Interviewer: The target is the Fe-S cluster assembly iron-binding protein IscA from Nocardioides, or possibly one domain of it: MLALTDNATEIVNKLTEEVPGISALRIATEPDGESLSVSPAEAAAPDDVVLEQDGATIYVDQPASEFLSDKILDGGVDEEGNIQFALGQQA

The starting antibody Fv, numbered sequentially along each chain, is: VH: EVQLVESGGGLVQPGGSLRLSCAASGFTLDIFPISWVRQAPGKGLEWVASIAPTGGATDYADSVKGRFTISADTSKNTAYLQMNSLRAEDTAVYYCARFNKLFKMFDLWGQGTLVTVSS VL: DIQMTQSPSSLSASVGDRVTITCRASQDIGADVAWYQQKPGKAPKLLIYSNTILFSGVPSRFSGSGSGTDFTLTISSLQPEDFATYYCQQYYDGTITFGQGTKVEIK

Modelled complex:
């Protein structure tokens, strides 16, 4: 099951609590099969896996959920204000 | 309730200076950049400047580079636009707005403050 | 330099009409377009972001389409409260550009 760092959780909560109409982020596999996309979501799609951690809600499509099962999502904001997510390996 | 409130507009002569303030409430200036967007009378929207509050990185439109300085004081939850060497073409309503860099949009706007540069 | 060319500059339409407004970027910007509505004397309001996603509280008669360089805002059935000026916006590498605006007048 995908896990989130404390940093990623804080960023997701700010995005979902402070921006109206965004209750979760959705992670999906791009058509190329090698990359993931992040989009806003108000509800899970029918086959999405729902991840809830410390108030943060992430919806993950089936292909991405299989790929991410042993991963940890980290997040940060750089000095220019870019929001960036990165994957690491769960211990 | 989240909001942005601009202040500091007024009448100034060409070559003069003004400092605009943008006070945030209901959220903390931390991950969302703050921008100034202006609108001359009867004209469209023109982005002026942005600041990333935590890292302090700034960007400016070419039309204001060297004359305007954007800054943020996170302890006061406020962003500022220092406007120097003002010109008649700087006459506009100045909005502050919160930018979401993940989704590349302004999701929160103030109501604007009028700056008039005239002799 | 990315230029956003918006057309038409103004239009008149009747309540119930389908209205389309176009925005053309001078280079490929993917789907990184937002649309705003502005009424006289008011701040702009976000309508659509990421080209096609409706912002919270925006009526479903508004939609966005296009990709790359050509983008369209559509109002499927114009309502009296849709009298306003509409702007497209892009973001690239620290700079933000708006289209010139389209004023929609109700006949």
């Amino acid at each position: 099951m995908l896990a989130l760092t404390d940093n990623a959780t804080e960023i997701v909560n700010k995005l979902t609590e402070e921006v109206p109409g965004i209750s979760a982020l959705r992670i999906a596999t791009e058509p190329d099969g090698e990359s993931l996309s992040v989009s806003p979501a108000e509800a899970a799609a029918p086959d999405d896996v729902v991840l809830e951690q410390d108030g943060a809600t992430i919806y993950v499509d089936q292909p991405a959920s299989e790929f991410l099962s042993d991963k940890i999502l980290d997040g940060g904001v750089d000095e220019e204000g870019n929001i960036q997510f990165a994957l690491g390996q769960q211990a | 309730e989240v909001q942005l409130v601009e202040s500091g507009g007024g009448l100034v002569q060409p070559g003069g200076s003004l400092r605009l303030s943008c006070a945030a409430s209901g959220f903390t200036l931390d991950i969302f950049p703050i921008s100034w967007v202006r609108q001359a009378p009867g004209k469209g929207l023109e982005w002026v400047a942005s600041i990333a509050p935590t890292g302090g990185a700034t960007d400016y439109a070419d039309s204001v580079k060297g004359r305007f300085t954007i800054s943020a004081d996170t302890s006061k939850n406020t962003a500022y636009l220092q406007m120097n060497s003002l010109r008649a073409e700087d006459t506009a309503v100045y909005y502050c707005a919160r930018f979401n860099k993940l989704f590349k949009m302004f999701d929160l706007w103030g109501q604007g403050t009028l700056v008039t540069v005239s002799s | 330099d990315i230029q956003m060319t918006q057309s038409p500059s103004s239009l008149s339409a009747s309540v119930g009409d389908r209205v389309t407004i176009t925005c053309r970027a001078s280079q490929d910007i993917g789907a990184d377009v937002a649309w705003y509505q502005q009424k006289p004397g008011k701040a702009p309001k976000l309508l659509i972001y990421s080209n096609t996603i409706l912002f919270s509280g925006v009526p479903s008669r508004f939609s966005g389409s296009g990709s790359g360089t050509d983008f369209t805002l559509t109002i499927s059935s114009l309502q009296p409260e849709d009298f306003a000026t509409y702007y497209c916006q892009q973001y690239y590498d620290g700079t933000i550009t708006f289209g010139q605006g389209t004023k929609v007048e109700i006949k």

Where does it sit?

Designer: Heavy D30, I31, F32 and R98 face the target helix carrying K14, L15 and E18, with salt bridges from heavy D30 to K14 and heavy R98 to E18. Heavy L102 and F103 cover nonpolar target surface, heavy K101 reaches the turn around target E80, and the light chain meets target P20 and P40. All structures and binding outcomes here are predictions, with no measurements behind them.

Interviewer: Would heavy F32Y tighten or loosen the grip on the target?

Designer: Loosen it, the prediction says. Heavy F32 rests against target L15 and E18. Tyrosine adds only a hydroxyl, which may lack room or a partner there, but the variant's placement is too uncertain to tell.

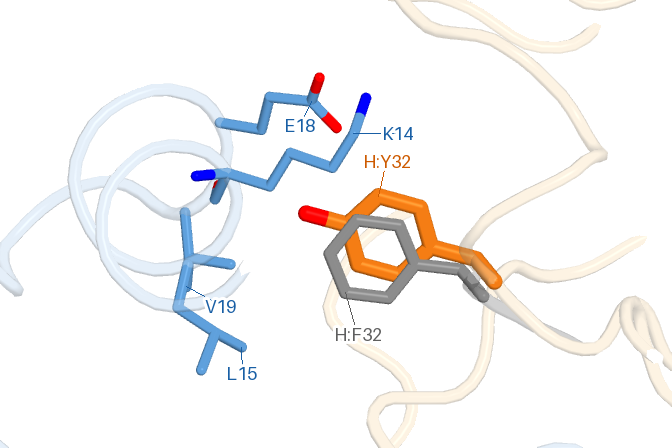
Heavy F32Y on the parent's pose near target K14, L15, E18 and V19, with the old side chain gray, the new one orange and the target blue. Dashes in these pictures mark polar contacts in a single prediction; only those that persist from model to model count as bonds in the text.

Interviewer: Does heavy I31Y favour or disfavour binding?

Designer: It is predicted to disfavour binding. Heavy I31 fits against target K14 and V77. The variant has no reliable placement, so I can only infer that a long ring suits that spot less than a compact branched chain.

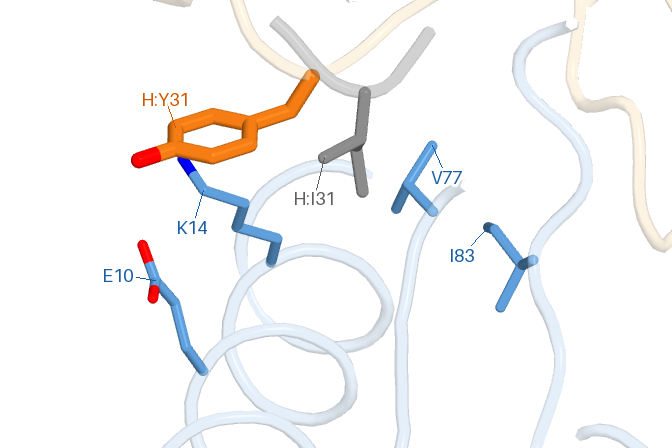
Heavy I31Y on the parent's pose, with target E10, K14, V77 and I83.

Interviewer: Compare heavy A52H+K101R with the parent. Which binds more tightly?

Designer: The parent, by a wide predicted margin. Heavy A52 lies against target E80, while heavy K101 hydrogen-bonds to E80's backbone and to N82. Both replacements are bulkier and could crowd this turn, but the pose becomes uncertain and this design cannot separate their effects.

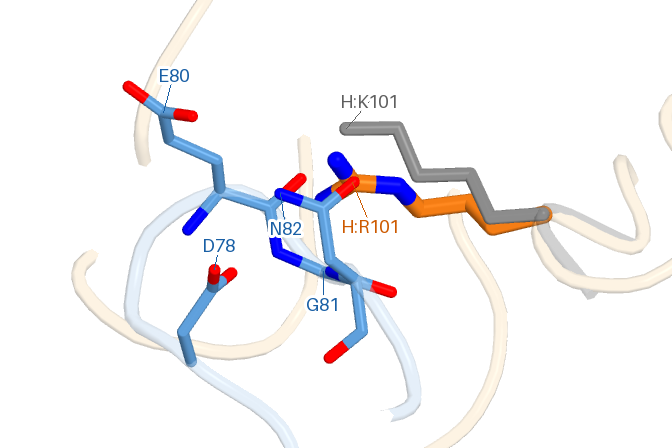
Heavy K101R on the parent's pose, with target D78, E80, G81 and N82.

Interviewer: What would light G94N do to the grip?

Designer: Tighten it, in the model, so this design becomes the parent. The glycine makes no lasting contact, whereas asparagine just reaches target E80. An amide is a reasonable neighbour for a carboxylate, though so faint a contact hardly explains the gain.

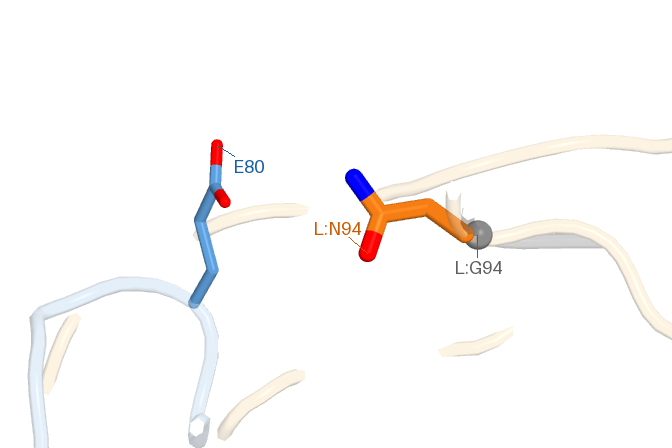
Light G94N beside target E80.

Interviewer: How does heavy N100L bear on binding?

Designer: It is predicted to disfavour binding strongly. Heavy N100 grazes target L15 and V19, which look like natural partners for leucine. Yet the variant cannot be placed with confidence, and the contacts offer no explanation.

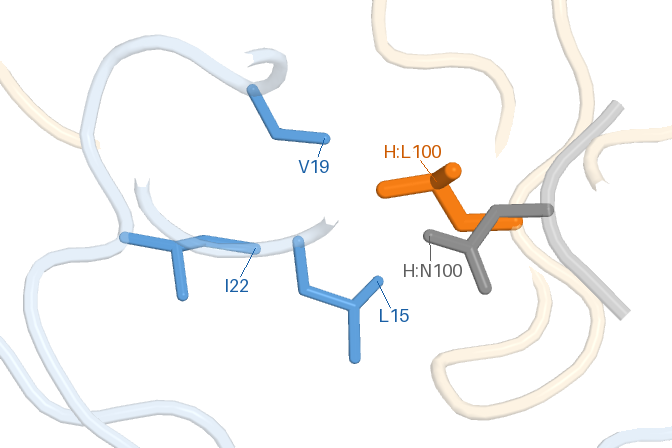
Heavy N100L near target L15, V19 and I22.

Interviewer: Which binds more tightly, heavy K101R alone or the parent?

Designer: The parent is expected to, by far. Arginine keeps the charge, but no dependable pose emerges. Its broad guanidinium may not fit where lysine's small tip hydrogen-bonds to target N82 and the E80 backbone. This substitution could account for the earlier pair's loss, leaving heavy A52H unjudged.

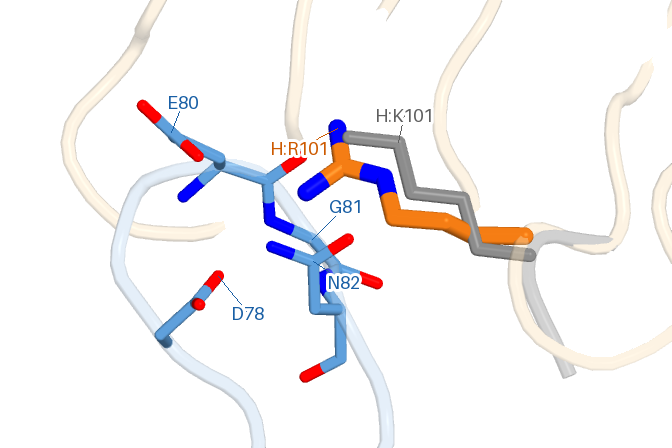
Heavy K101R on the parent's pose, with target D78, E80, G81 and N82.

Interviewer: Would heavy L102Y tighten or loosen the grip?

Designer: Loosen it, by prediction. In this parent, the leucine lies against target I83 and F85. Tyrosine instead meets target G76, V77, D78 and Q84, and the pose shifts: heavy F103 leaves target S39, and light S56 leaves target P20. The ring seems hard to accommodate.

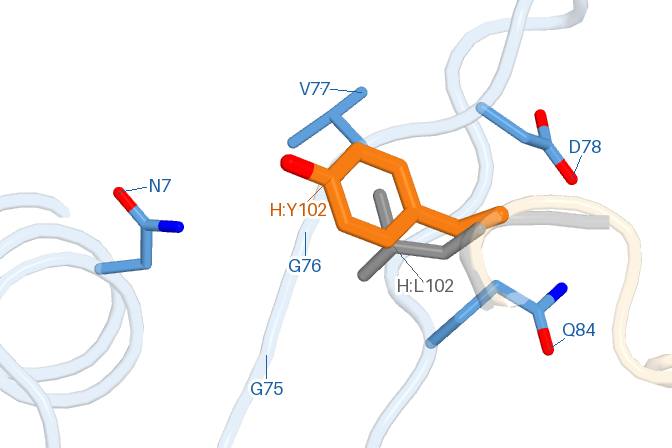
Heavy L102Y, the parent laid onto the variant's pose, with target N7, G75, G76, V77, D78 and Q84.

Interviewer: Is binding favoured or disfavoured by heavy F32I+light S56I?

Designer: Heavily disfavoured, the model says. The pair removes the ring against target L15 and E18 and enlarges the small residue against target P20. With no trustworthy pose and both changed together, I cannot assign the loss to either.

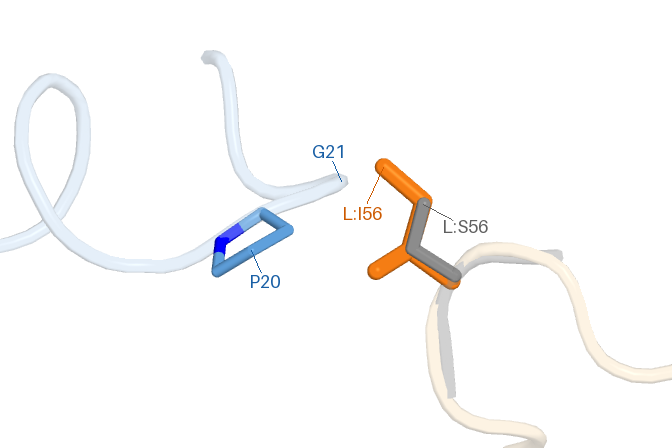
Light S56I on the parent's pose, with target P20 and G21.

Interviewer: Between heavy L102M and the parent, which holds more tightly?

Designer: The parent has the better predicted binding. Methionine keeps target I83 and F85 and adds V38, so the contacts alone don't explain it. The longer, more flexible chain may cost more to hold in place than it earns.

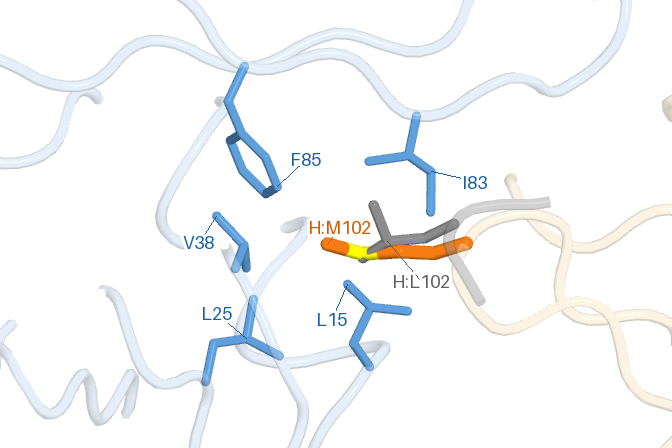
Heavy L102M with target L15, L25, V38, I83 and F85.

Interviewer: Is the grip tighter or looser with heavy F103H?

Designer: Far looser, as computed. Heavy F103 nestles among target I22, L25, S39 and P40, a largely nonpolar pocket. The variant's position is unresolved, but a smaller, polar ring would plausibly fill it less well and give up water for little return.

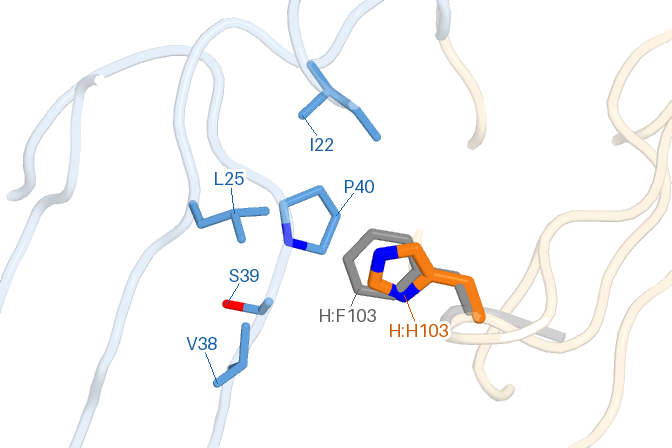
Heavy F103H on the parent's pose, with target I22, L25, V38, S39 and P40.

Interviewer: Does heavy D107F favour or disfavour binding?

Designer: It strongly favours predicted binding, and is carried into the parent. The aspartate only skims target E18, V19 and P20, whereas phenylalanine settles against V19. Removing a negative charge near E18 and covering a nonpolar side chain may both help, even though heavy R98 loses its hydrogen bond to the E18 backbone.

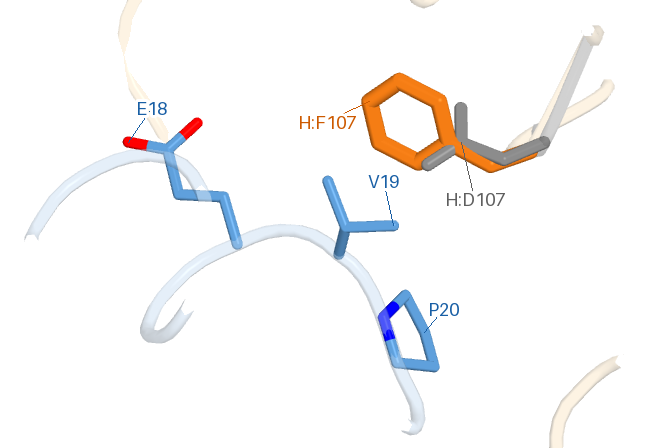
Heavy D107F with target E18, V19 and P20.

Interviewer: Now compare heavy F107Y with that parent. Which binds more tightly?

Designer: The parent, by a large computed margin. Tyrosine keeps target V19 and hydrogen-bonds to E18, while heavy F27, T28 and F32 gain contacts at target E18 or K14. But heavy F32 loses target V19, and heavy L102 loses target I83. Perhaps the polar group trades away nonpolar contact, though that hardly explains so large a drop.

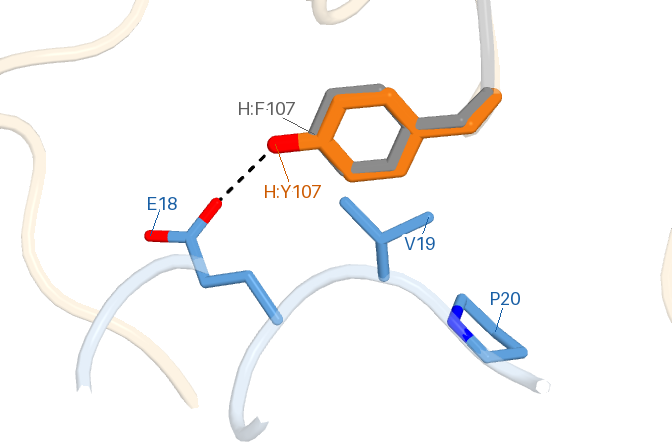
Heavy F107Y with target E18, V19 and P20.

Interviewer: Would heavy G56S+N100L tighten or loosen the grip?

Designer: Tighten it, according to the prediction, and both join the parent. Heavy S56 only brushes target E79, as the glycine does, while heavy L100 now sits against target L15 and V19. Heavy F32 trades target V19 for K14, and heavy K101 and L102 ease off target G81 and I83. Leucine fares badly earlier, without heavy S56 or F107, so its effect appears to depend on context. Neither substitution can take sole credit.

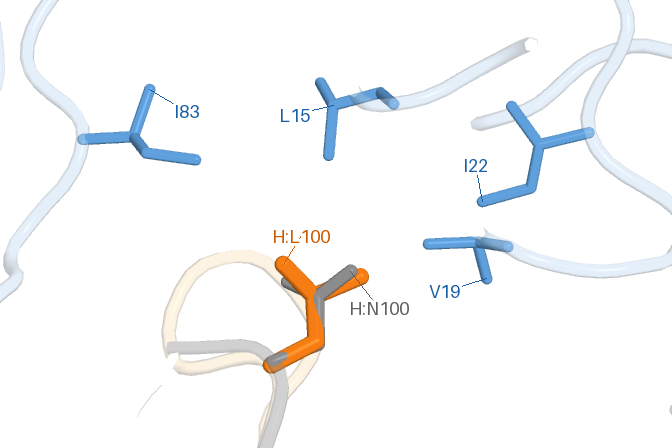
Heavy N100L with target L15, V19, I22 and I83.

Interviewer: Does light D93G favour binding or disfavour it?

Designer: Neither; predicted binding is about the same, and the parent stays. Neither residue makes a lasting contact with the target, which fits that indifference.

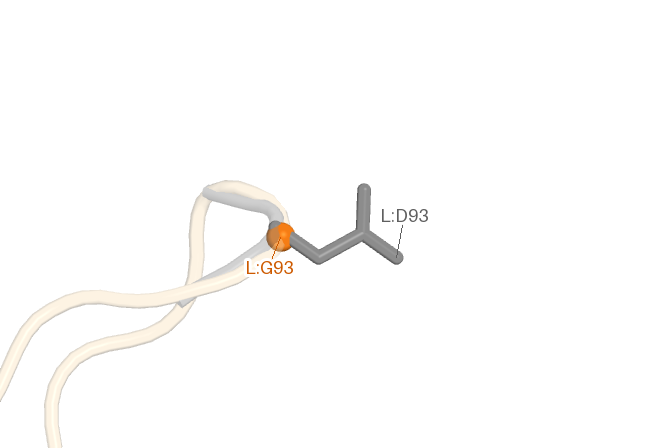
Light D93G, with no target residue close enough to draw.

Interviewer: And heavy L102Y against the present parent: which binds more tightly?

Designer: The parent is predicted to, by a long way. Here the leucine only grazes target L15 and I83, while tyrosine presses against V38, I83 and F85. As with methionine, more contact brings no benefit, which suggests this position tolerates longer side chains poorly.

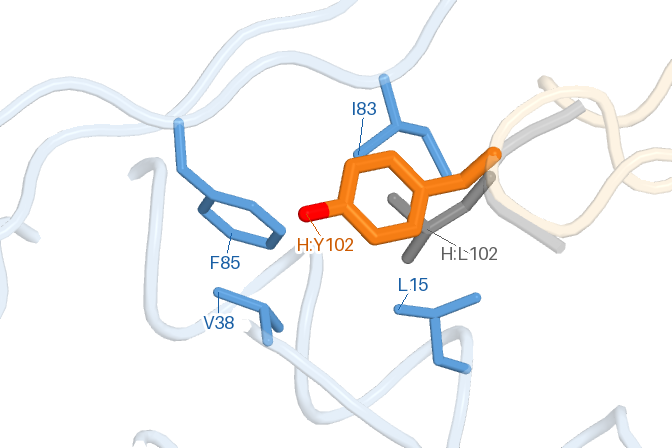
Heavy L102Y with target L15, V38, I83 and F85.

Interviewer: Which design is best overall?

Designer: The one with heavy G56S+N100L+D107F and light G94N. It is predicted to bind far better than the start, with a confidently modelled interface in which light N94 hydrogen-bonds to target E80. Its sequence is: VH: EVQLVESGGGLVQPGGSLRLSCAASGFTLDIFPISWVRQAPGKGLEWVASIAPTGSATDYADSVKGRFTISADTSKNTAYLQMNSLRAEDTAVYYCARFLKLFKMFFLWGQGTLVTVSS VL: DIQMTQSPSSLSASVGDRVTITCRASQDIGADVAWYQQKPGKAPKLLIYSNTILFSGVPSRFSGSGSGTDFTLTISSLQPEDFATYYCQQYYDNTITFGQGTKVEIK

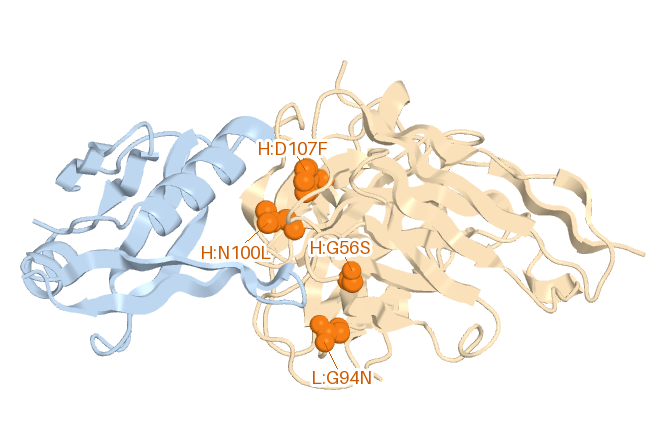
The final complex, target pale blue and binder pale orange, with side chains that differ from the start as orange spheres.

Interviewer: What does this target want from a binder?

Designer: The predictions favour well-fitted nonpolar side chains: phenylalanine at heavy 103 in the pocket around target I22, L25 and P40, phenylalanine at heavy 107 against target V19, and heavy I31 and F32 along the helix. Leucine at heavy 100 suits target L15 and V19, but is favoured only in the design that also has heavy S56 and F107.

At the polar edges, they favour lysine at heavy 101 and asparagine at light 94 for the target's E80 turn. Heavy D30 and R98 keep their salt bridges to target K14 and E18, and light Y49, I53, F55 and S56 cover target P40 and P20.

They disfavour tyrosine at heavy 31, 32, 102 and 107, methionine at heavy 102, histidine at heavy 103 and arginine at heavy 101. On this surface, a similar-looking residue or an extra contact is no guarantee of better predicted binding.